Q: The target is an RNA-directed DNA polymerase from Pseudomonadota: MRQTIRGWHLQLKCDKSLADLSAMFNPILRGWHQYYGRFYESAMSAVWRHLNDYLTRWLMRKHKRRARHKTRARQALGRLAQKFPEAFWHWRLGCVPKAG

The starting antibody Fv, numbered sequentially along each chain, is: VH: EVQLVESGGGLVQPGGSLRLSCAASGFTFSDSYMNWVRQAPGKGLEWVGEIRNKPRSYTTHYAESVKGRFTISRDDSKNSLYLQMNSLKTEDTAVYYCARYEFDGDSRPYSRLGFDPWGQGTTVTVSS VL: DIVMTQTPLSLSVTPGQPASISCKSSQSLLDELSETALNWVLQKPGQSPQRLIYEASKRLSGVPDRFSGSGSGTDFTLKISRVEAEDVGVYYCMQDDDLYTFGQGTKLEIK

The two are predicted to dock like this:
């Protein structure tokens, strides 16, 4: 699962909106949770944190003002996850970046 | 048969307290975000506050007009939403509705659908 | 706080004629998902509110197609192409971008 996320190259998709990424990957995330989540809950949490790190890197490349401040980008992503808790399947489960 | 039923309204003096209840049925209450909305006599709708679900740590938000005086809570085992109203003012006189804020969490992309359903309301009168 | 302003506050319409209600927000309602966070709600006499339109222009299931929403940014319109007797009530716009705020309401009456 982590290797699959790495292969998506999210940090390079700066022409995509948050809604585009949601539509592209949510079906896969939902399927992973439904197949693995009941038996490997702690391992799934690590996968979700890994995904949030890639989304943070995506946000850093999309917005020049956040490009050099990973902590600020993570906090901004956390505020988006609070506002749109259904935007990604793992956010719905409570696996969100910390907001500032 | 998605349904919300408010109760607990009544007459109370300024400075008093009152607790409203909202009984939910026909949907998975524990997954939902719940809200209170009020309507003063002859006036428009005013949002009062929200409470989120367990994955959101039951986070609450309030309108500035009620902040510090009103407390929203829920009991998922009883499918019930509550509004504790303290330090009541005459301006708090209204019909109080409970309402579910609905998301289409299965749509791609995600959609925010607004309030549905609404209860039938319970009347609170704050008067000397 | 996002302020929602409706005009007119009261509207009297001959049956079969169109009606138009304006709603303006104090700031853009275009959200981070590129959707417009604007709802229209109807409260018929003696009834609880019911939703009509979400995301500025999308009709909910069961809402007649004579209702249409339009607009973007800060300026929004609800149109009823041919008003019927069952359409009487108070119409509210509501923003759901930053918590929730209702407009003042527009009372629709039949002449």
């Amino acid at each position: 699962m982590r290797q699959t996320i790495r292969g998506w190259h999210l940090q390079l998709k700066c022409d995509k909106s948050l809604a585009d990424l949601s539509a592209m990957f949510n079906p896969i995330l939902r399927g992973w949770h439904q197949y693995y989540g009941r038996f490997y809950e702690s391992a799934m949490s690590a996968v979700w944190r890994h995904l949030n790190d890639y989304l943070t890197r995506w946000l850093m490349r999309k917005h020049k003002r956040r490009a050099r401040h990973k902590t600020r980008a993570r906090q901004a992503l956390g505020r988006l996850a609070q506002k749109f808790p259904e935007a990604f399947w793992h956010w719905r489960l409570g696996c969100v970046p910390k907001a500032g | 048969e998605v349904q919300l039923v408010e109760s607990g309204g009544g007459l109370v003096q300024p400075g008093g307290s009152l607790r409203l209840s909202c009984a939910a049925s026909g949907f998975t209450f524990s997954d939902s975000y719940m809200n209170w909305v009020r309507q003063a006599p002859g006036k428009g709708l005013e949002w009062v506050g929200e409470i989120r679900n367990k994955p959101r740590s039951y986070t609450t938000h309030y309108a500035e007009s009620v902040k510090g005086r009103f407390t929203i809570s829920r009991d998922d085992s009883k499918n019930s939403l509550y509004l504790q109203m303290n330090s009541l003012k005459t301006e708090d006189t209204a019909v109080y509705y409970c309402a579910r804020y609905e998301f289409d969490g299965d749509s791609r992309p995600y959609s925010r659908l607004g309030f549905d359903p609404w209860g039938q309301g319970t009347t609170v009168t704050v008067s000397s | 706080d996002i302020v929602m302003t409706q005009t007119p506050l009261s509207l009297s319409v001959t049956p079969g004629q169109p009606a138009s209600i304006s709603c303006k927000s104090s700031q853009s309602l275009l959200d981070e998902l590129s959707e417009t966070a604007l709802n229209w709600v109807l409260q018929k006499p003696g009834q609880s509110p019911q939703r009509l339109i979400y995301e500025a222009s999308k009709r909910l299931s069961g809402v007649p197609d004579r209702f249409s929403g339009s607009g973007s940014g800060t300026d929004f319109t609800l149109k009823i192409s041919r008003v019927e007797a069952e359409d009487v009530g108070v119409y509210y716009c509501m923003q759901d971008d930053d918590l929730y705020t209702f407009g003042q309401g527009t009372k629709l009456e039949i002449k």

A: Every structure and outcome here comes from computational prediction, with nothing measured in a lab.

Q: What does heavy-chain F103Y+Y110P do?

A: This mutant is predicted to bind worse than the starting baseline. Both positions lie in CDR-H3, where Phe103 rests against target Glu86 and Tyr110 covers target Phe84, Glu86 and Ala87. The mutant cannot be placed reliably on the target, so its contacts are unknown, and the pair alone does not show which swap is responsible.

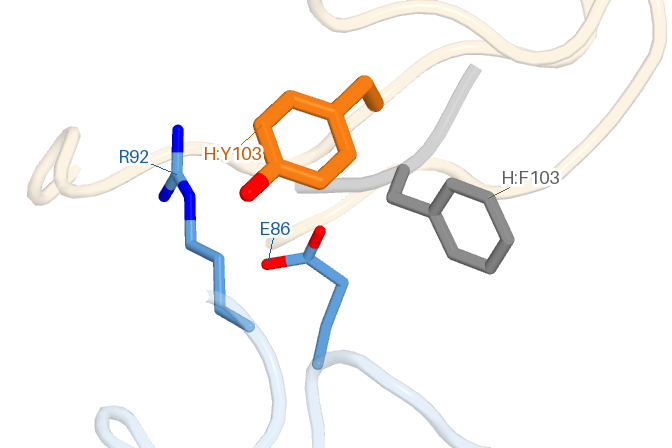
Heavy-chain F103Y is overlaid on the baseline pose near target Glu86 and Arg92, with the old side chain gray, the new one orange and target residues blue. These views use one predicted model apiece and draw its polar contacts as dashes; only those that persist from model to model count as bonds in the text.

Q: And heavy-chain Y110P by itself?

A: Predicted binding is reduced, again without a trustworthy pose. Proline removes a large aromatic ring and restricts the backbone. The inference is that the loop, with its present neighbors, depends on the contacts or shape that Tyr110 provides.

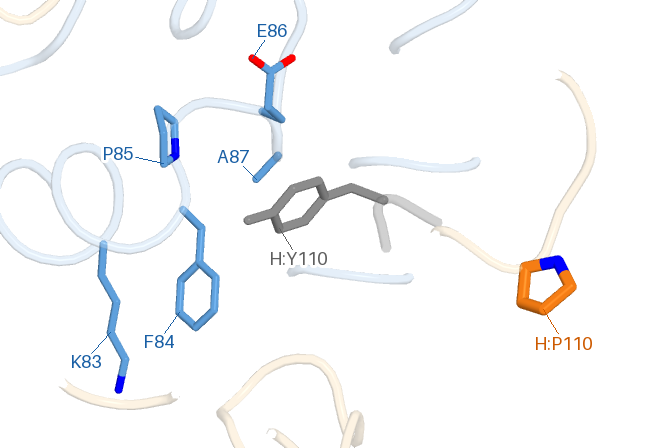
Heavy-chain Y110P is overlaid on the baseline pose beside target Phe84, Glu86 and Ala87.

Q: How does light-chain D31I fare?

A: It is computed to be unfavorable. Asp31, in CDR-L1, lies against target Phe84. Isoleucine might seem a natural partner for an aromatic ring, but no dependable binding arrangement emerges. A small polar side chain may suit this spot better than a branched hydrophobic one.

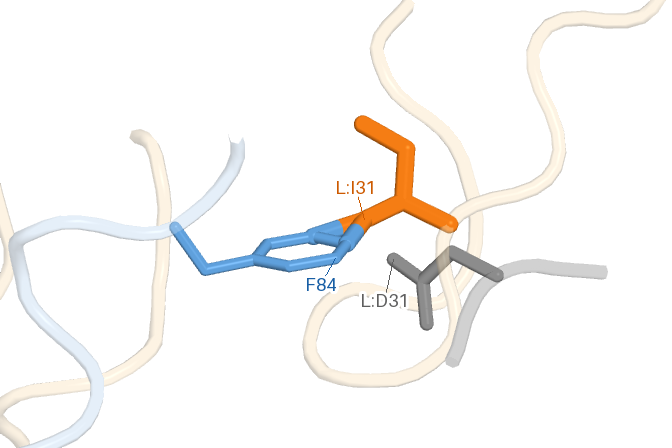
Light-chain D31I is shown with target Phe84.

Q: What about heavy-chain R108P+Y110P?

A: The pair is predicted to be harmful. In the baseline, CDR-H3 Arg108 touches Ala23 on a target helix, while Tyr110 meets the target loop around Glu86. Two nearby prolines could distort CDR-H3, though the mutant's placement is too uncertain to tell. Y110P is already unfavorable alone in this baseline, so the effect of R108P is unresolved.

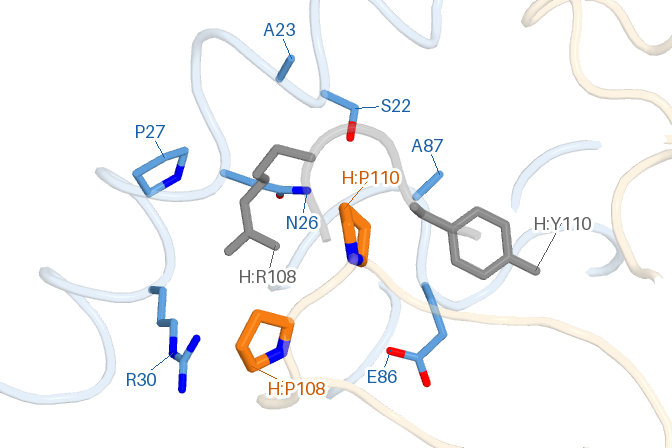
Heavy-chain R108P+Y110P is overlaid on the baseline pose near target Ala23, Glu86 and Ala87.

Q: What happens with heavy-chain P55G+D106Y?

A: The mutant is predicted to bind worse. Pro55 in CDR-H2 contacts target Leu93, and Asp106 in CDR-H3 forms a salt bridge with target Arg30. Glycine gives up proline's nonpolar ring and rigidity, while tyrosine gives up the negative charge. Either loss could matter, and there is no reliable pose to inspect.

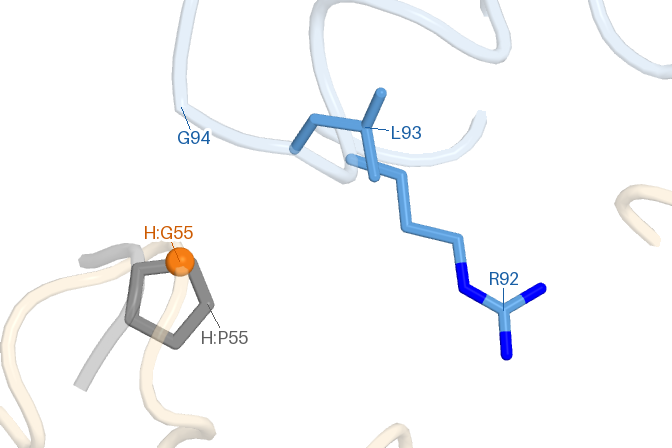
Heavy-chain P55G appears beside target Arg92, Leu93 and Gly94.

Q: How does light-chain D31E compare with the baseline?

A: Predicted binding is reduced. Glutamate keeps the charge of Asp31 and adds one methylene, yet the model no longer settles on a pose. Together with the isoleucine result, this suggests that size and shape matter beside target Phe84, and that negative charge is not enough.

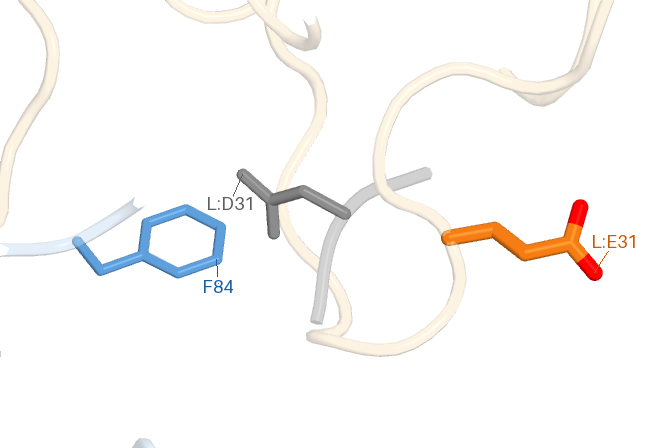
Light-chain D31E is overlaid on the baseline pose next to target Phe84.

Q: And light-chain L33K?

A: That swap is computed to be unfavorable. Leu33 in CDR-L1 sits on a hydrophobic patch made of target Leu18, Ala19 and Phe84. Where lysine would go is uncertain, but burying its charge among those nonpolar side chains would probably be costly.

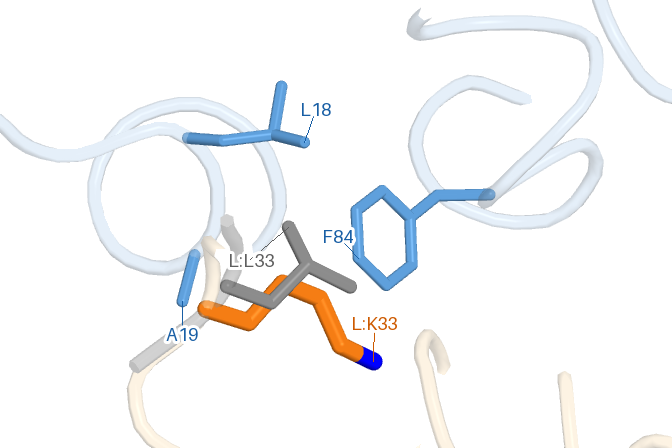
Light-chain L33K is shown with target Leu18, Ala19 and Phe84.

Q: What does heavy-chain Y110K do?

A: It is predicted to be harmful. Lysine could in principle pair with target Glu86, but no credible pose supports that idea. A flexible, charged chain seems a poor substitute for the ring lying across target Phe84, Glu86 and Ala87.

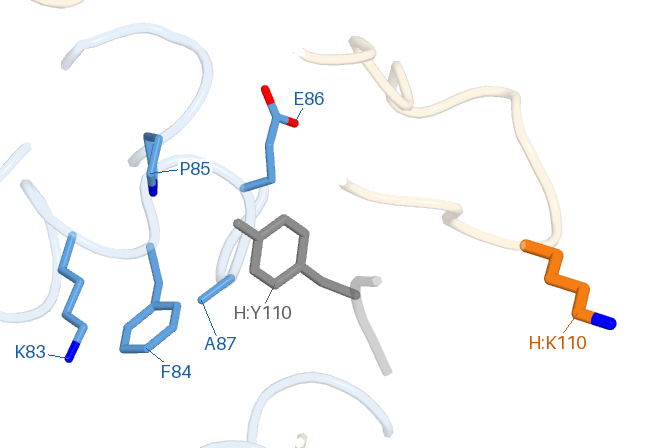
Heavy-chain Y110K is overlaid on the baseline pose along target Lys83 to Ala87.

Q: What is the effect of light-chain E32W?

A: This mutant is predicted to bind worse. Glu32 in CDR-L1 lies against target Leu80, Lys83 and Phe84, forming a salt bridge with the lysine. Tryptophan cannot make that charge pair and needs more room. Both are plausible causes, although the new contacts cannot be established.

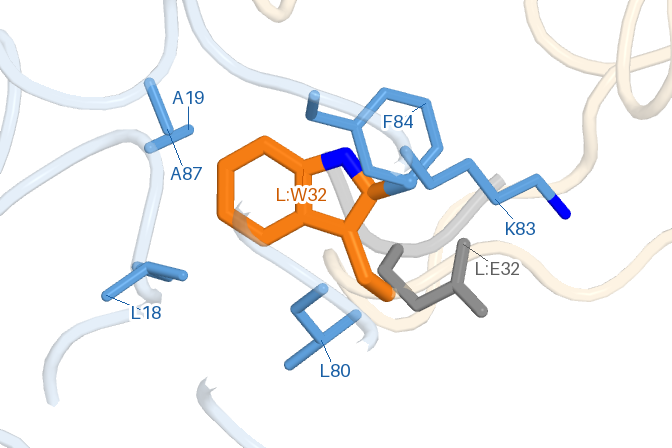
Light-chain E32W appears with target Leu80, Lys83 and Phe84.

Q: How about heavy-chain Y110S?

A: Predicted binding is reduced, and the complex is poorly defined. Serine retains a hydroxyl but is too short to cover the target loop as tyrosine does. It presumably loses that packing without offering anything in return.

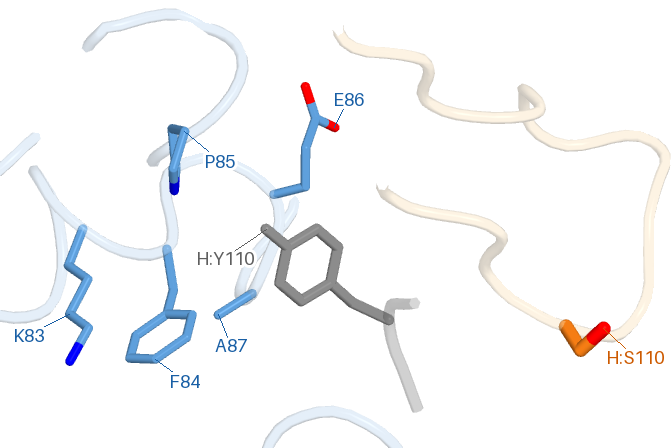
Heavy-chain Y110S is overlaid on the baseline pose along target Lys83 to Ala87.

Q: And heavy-chain F103Y by itself?

A: It is predicted to bind better and becomes the baseline. Phe103 contacts target Glu86, whereas Tyr103 keeps that contact and also reaches target Pro85. The added hydroxyl may extend the ring's fit along this partly polar loop. The result also points to Y110P as the liability in the earlier F103Y+Y110P mutant.

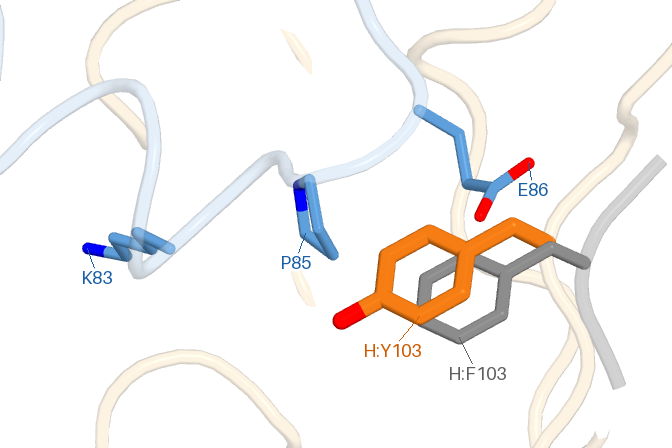
Heavy-chain F103Y is shown with target Lys83, Pro85 and Glu86.

Q: What comes of heavy-chain G105Y + light-chain D31N?

A: Predicted binding is improved, and both swaps join the baseline. Heavy-chain Gly105 only grazes target Glu86 and Arg92. Tyr105 lies against target Glu86, Trp89 and Arg92, hydrogen-bonds to Arg92, and uses its backbone to hydrogen-bond to target Arg30. Light-chain Asn31, close to aspartate in size, keeps the contact with target Phe84.

Other contacts shift too. Heavy-chain Arg56 loses its packing and hydrogen bond with target Pro85 and bonds to the backbone of target Ala81. Heavy-chain Tyr110 leaves target Ala87 and picks up target Asn26 and Trp89. The new tyrosine is the more visible change, but neither swap is tested alone, so the credit belongs to the pair.

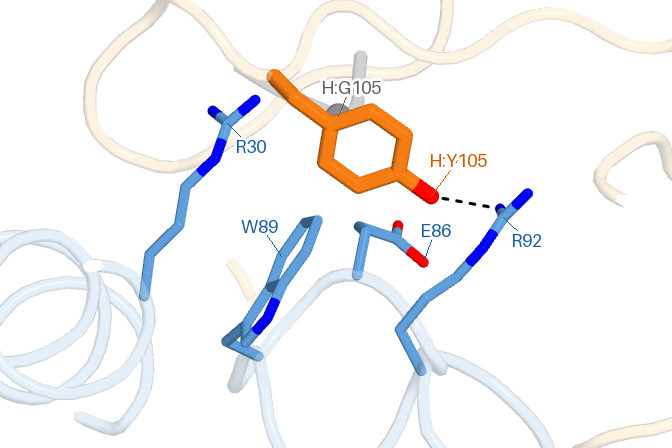
Heavy-chain G105Y is shown among target Arg30, Glu86, Trp89 and Arg92.

Q: What does heavy-chain Y110P do on this baseline?

A: Here it is computed to be favorable, and it is carried forward. Tyr110 touches target Asn26, Glu86 and Trp89, while Pro110 retains only Glu86. However, heavy-chain Tyr105 now leans on target Arg30, heavy-chain Pro109 meets target Ala19, and light-chain Glu35 no longer sits near the like charge of target Glu86.

One reading is that, with Tyr105 supplying an aromatic anchor, the ring at 110 becomes dispensable and proline can help shape the loop. The same swap is unfavorable in the starting design, so its effect depends on the surrounding sequence.

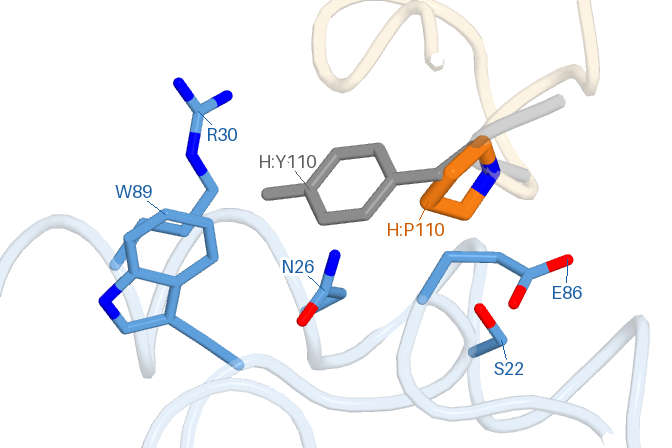
Heavy-chain Y110P appears with target Asn26, Arg30, Glu86 and Trp89.

Q: How does light-chain S34E fare?

A: Predicted binding is essentially unchanged, so the baseline keeps serine. Ser34 in CDR-L1 just brushes target Ala19. Glutamate makes fuller contact there and hydrogen-bonds to target Ser17, but it also brings its negative charge near target Asp20. The gains and the repulsion may cancel.

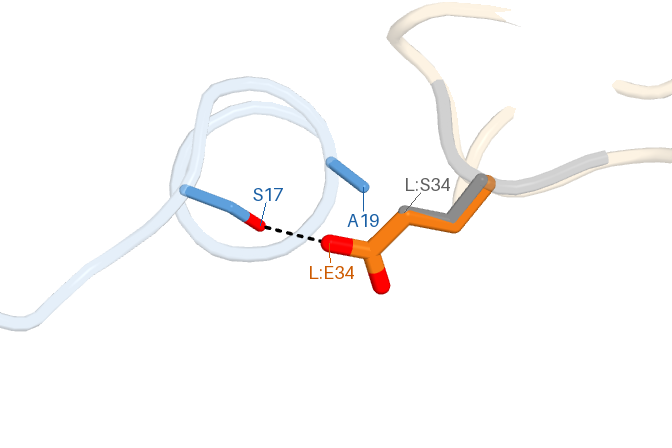
Light-chain S34E is shown beside target Ser17 and Ala19.

Q: What about heavy-chain R108Y?

A: The swap is predicted to be harmful, and arginine stays. Arg108 rests on target Ala23 and Pro27. Tyrosine keeps both, adds target Asn26 and hydrogen-bonds to target Arg30, while light-chain Glu32 and Leu33 gain packing against target Lys83 and Ala19, respectively.

Against that, heavy-chain Tyr105 loses its packing with target Arg30, and heavy-chain Arg56 loses a hydrogen bond to target Gln82. The two tyrosines may compete for Arg30, but the contacts do not clearly explain the result.

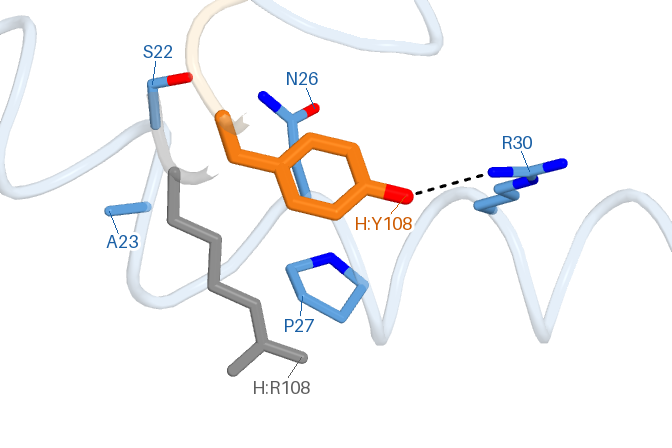
Heavy-chain R108Y is shown with target Ala23, Asn26, Pro27 and Arg30.

Q: Which design is best overall?

A: It is the one carrying heavy-chain F103Y+G105Y+Y110P and light-chain D31N. It is predicted to bind far better than the start, with a confidently modelled interface. Its sequence is: VH: EVQLVESGGGLVQPGGSLRLSCAASGFTFSDSYMNWVRQAPGKGLEWVGEIRNKPRSYTTHYAESVKGRFTISRDDSKNSLYLQMNSLKTEDTAVYYCARYEYDYDSRPPSRLGFDPWGQGTTVTVSS VL: DIVMTQTPLSLSVTPGQPASISCKSSQSLLNELSETALNWVLQKPGQSPQRLIYEASKRLSGVPDRFSGSGSGTDFTLKISRVEAEDVGVYYCMQDDDLYTFGQGTKLEIK

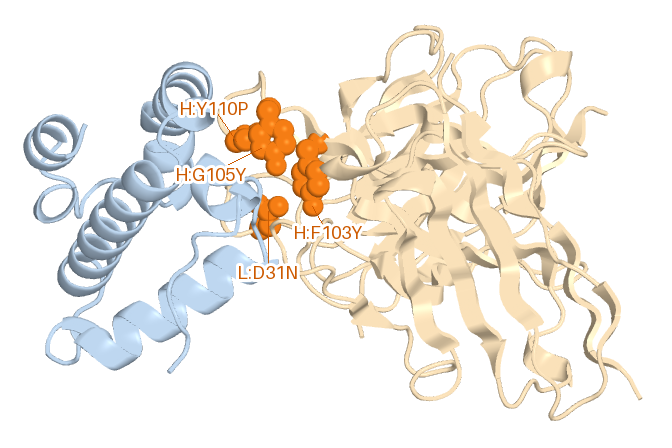
The whole final complex shows the target in pale blue, the binder in pale orange and the side chains that differ from the start as orange spheres.

Q: What does this target want from a binder?

A: The predictions favor a grip on the target stretch from Lys83 to Ala87, extended to target Arg30, Trp89 and Arg92. In the heavy chain, that means tyrosine at 103 against target Glu86 and tyrosine at 105 spanning target Arg30, Glu86, Trp89 and Arg92. Heavy-chain Asp106 and Arg112 supply opposite charges for target Arg30 and Glu86, and arginine is preferred to tyrosine at 108. In CDR-H2, Arg52 and Arg56 hydrogen-bond to the target backbone, while Pro55 meets target Leu93.

In the light chain, the favored pattern surrounds target Phe84 with a short polar residue at 31, glutamate at 32 and hydrophobic leucine at 33. Light-chain Glu32 and Asp97 both pair with target Lys83.

The predictions argue against placing a charge on the hydrophobic patch, trading salt-bridging acids for aromatics, or using isoleucine or glutamate at light-chain 31. At heavy-chain 110, lysine and serine are unfavorable in the starting design, and proline is favored only once the other retained swaps are present. Extra contacts alone do not ensure better predicted binding, especially when they bring like charges together or cost a neighbor its own.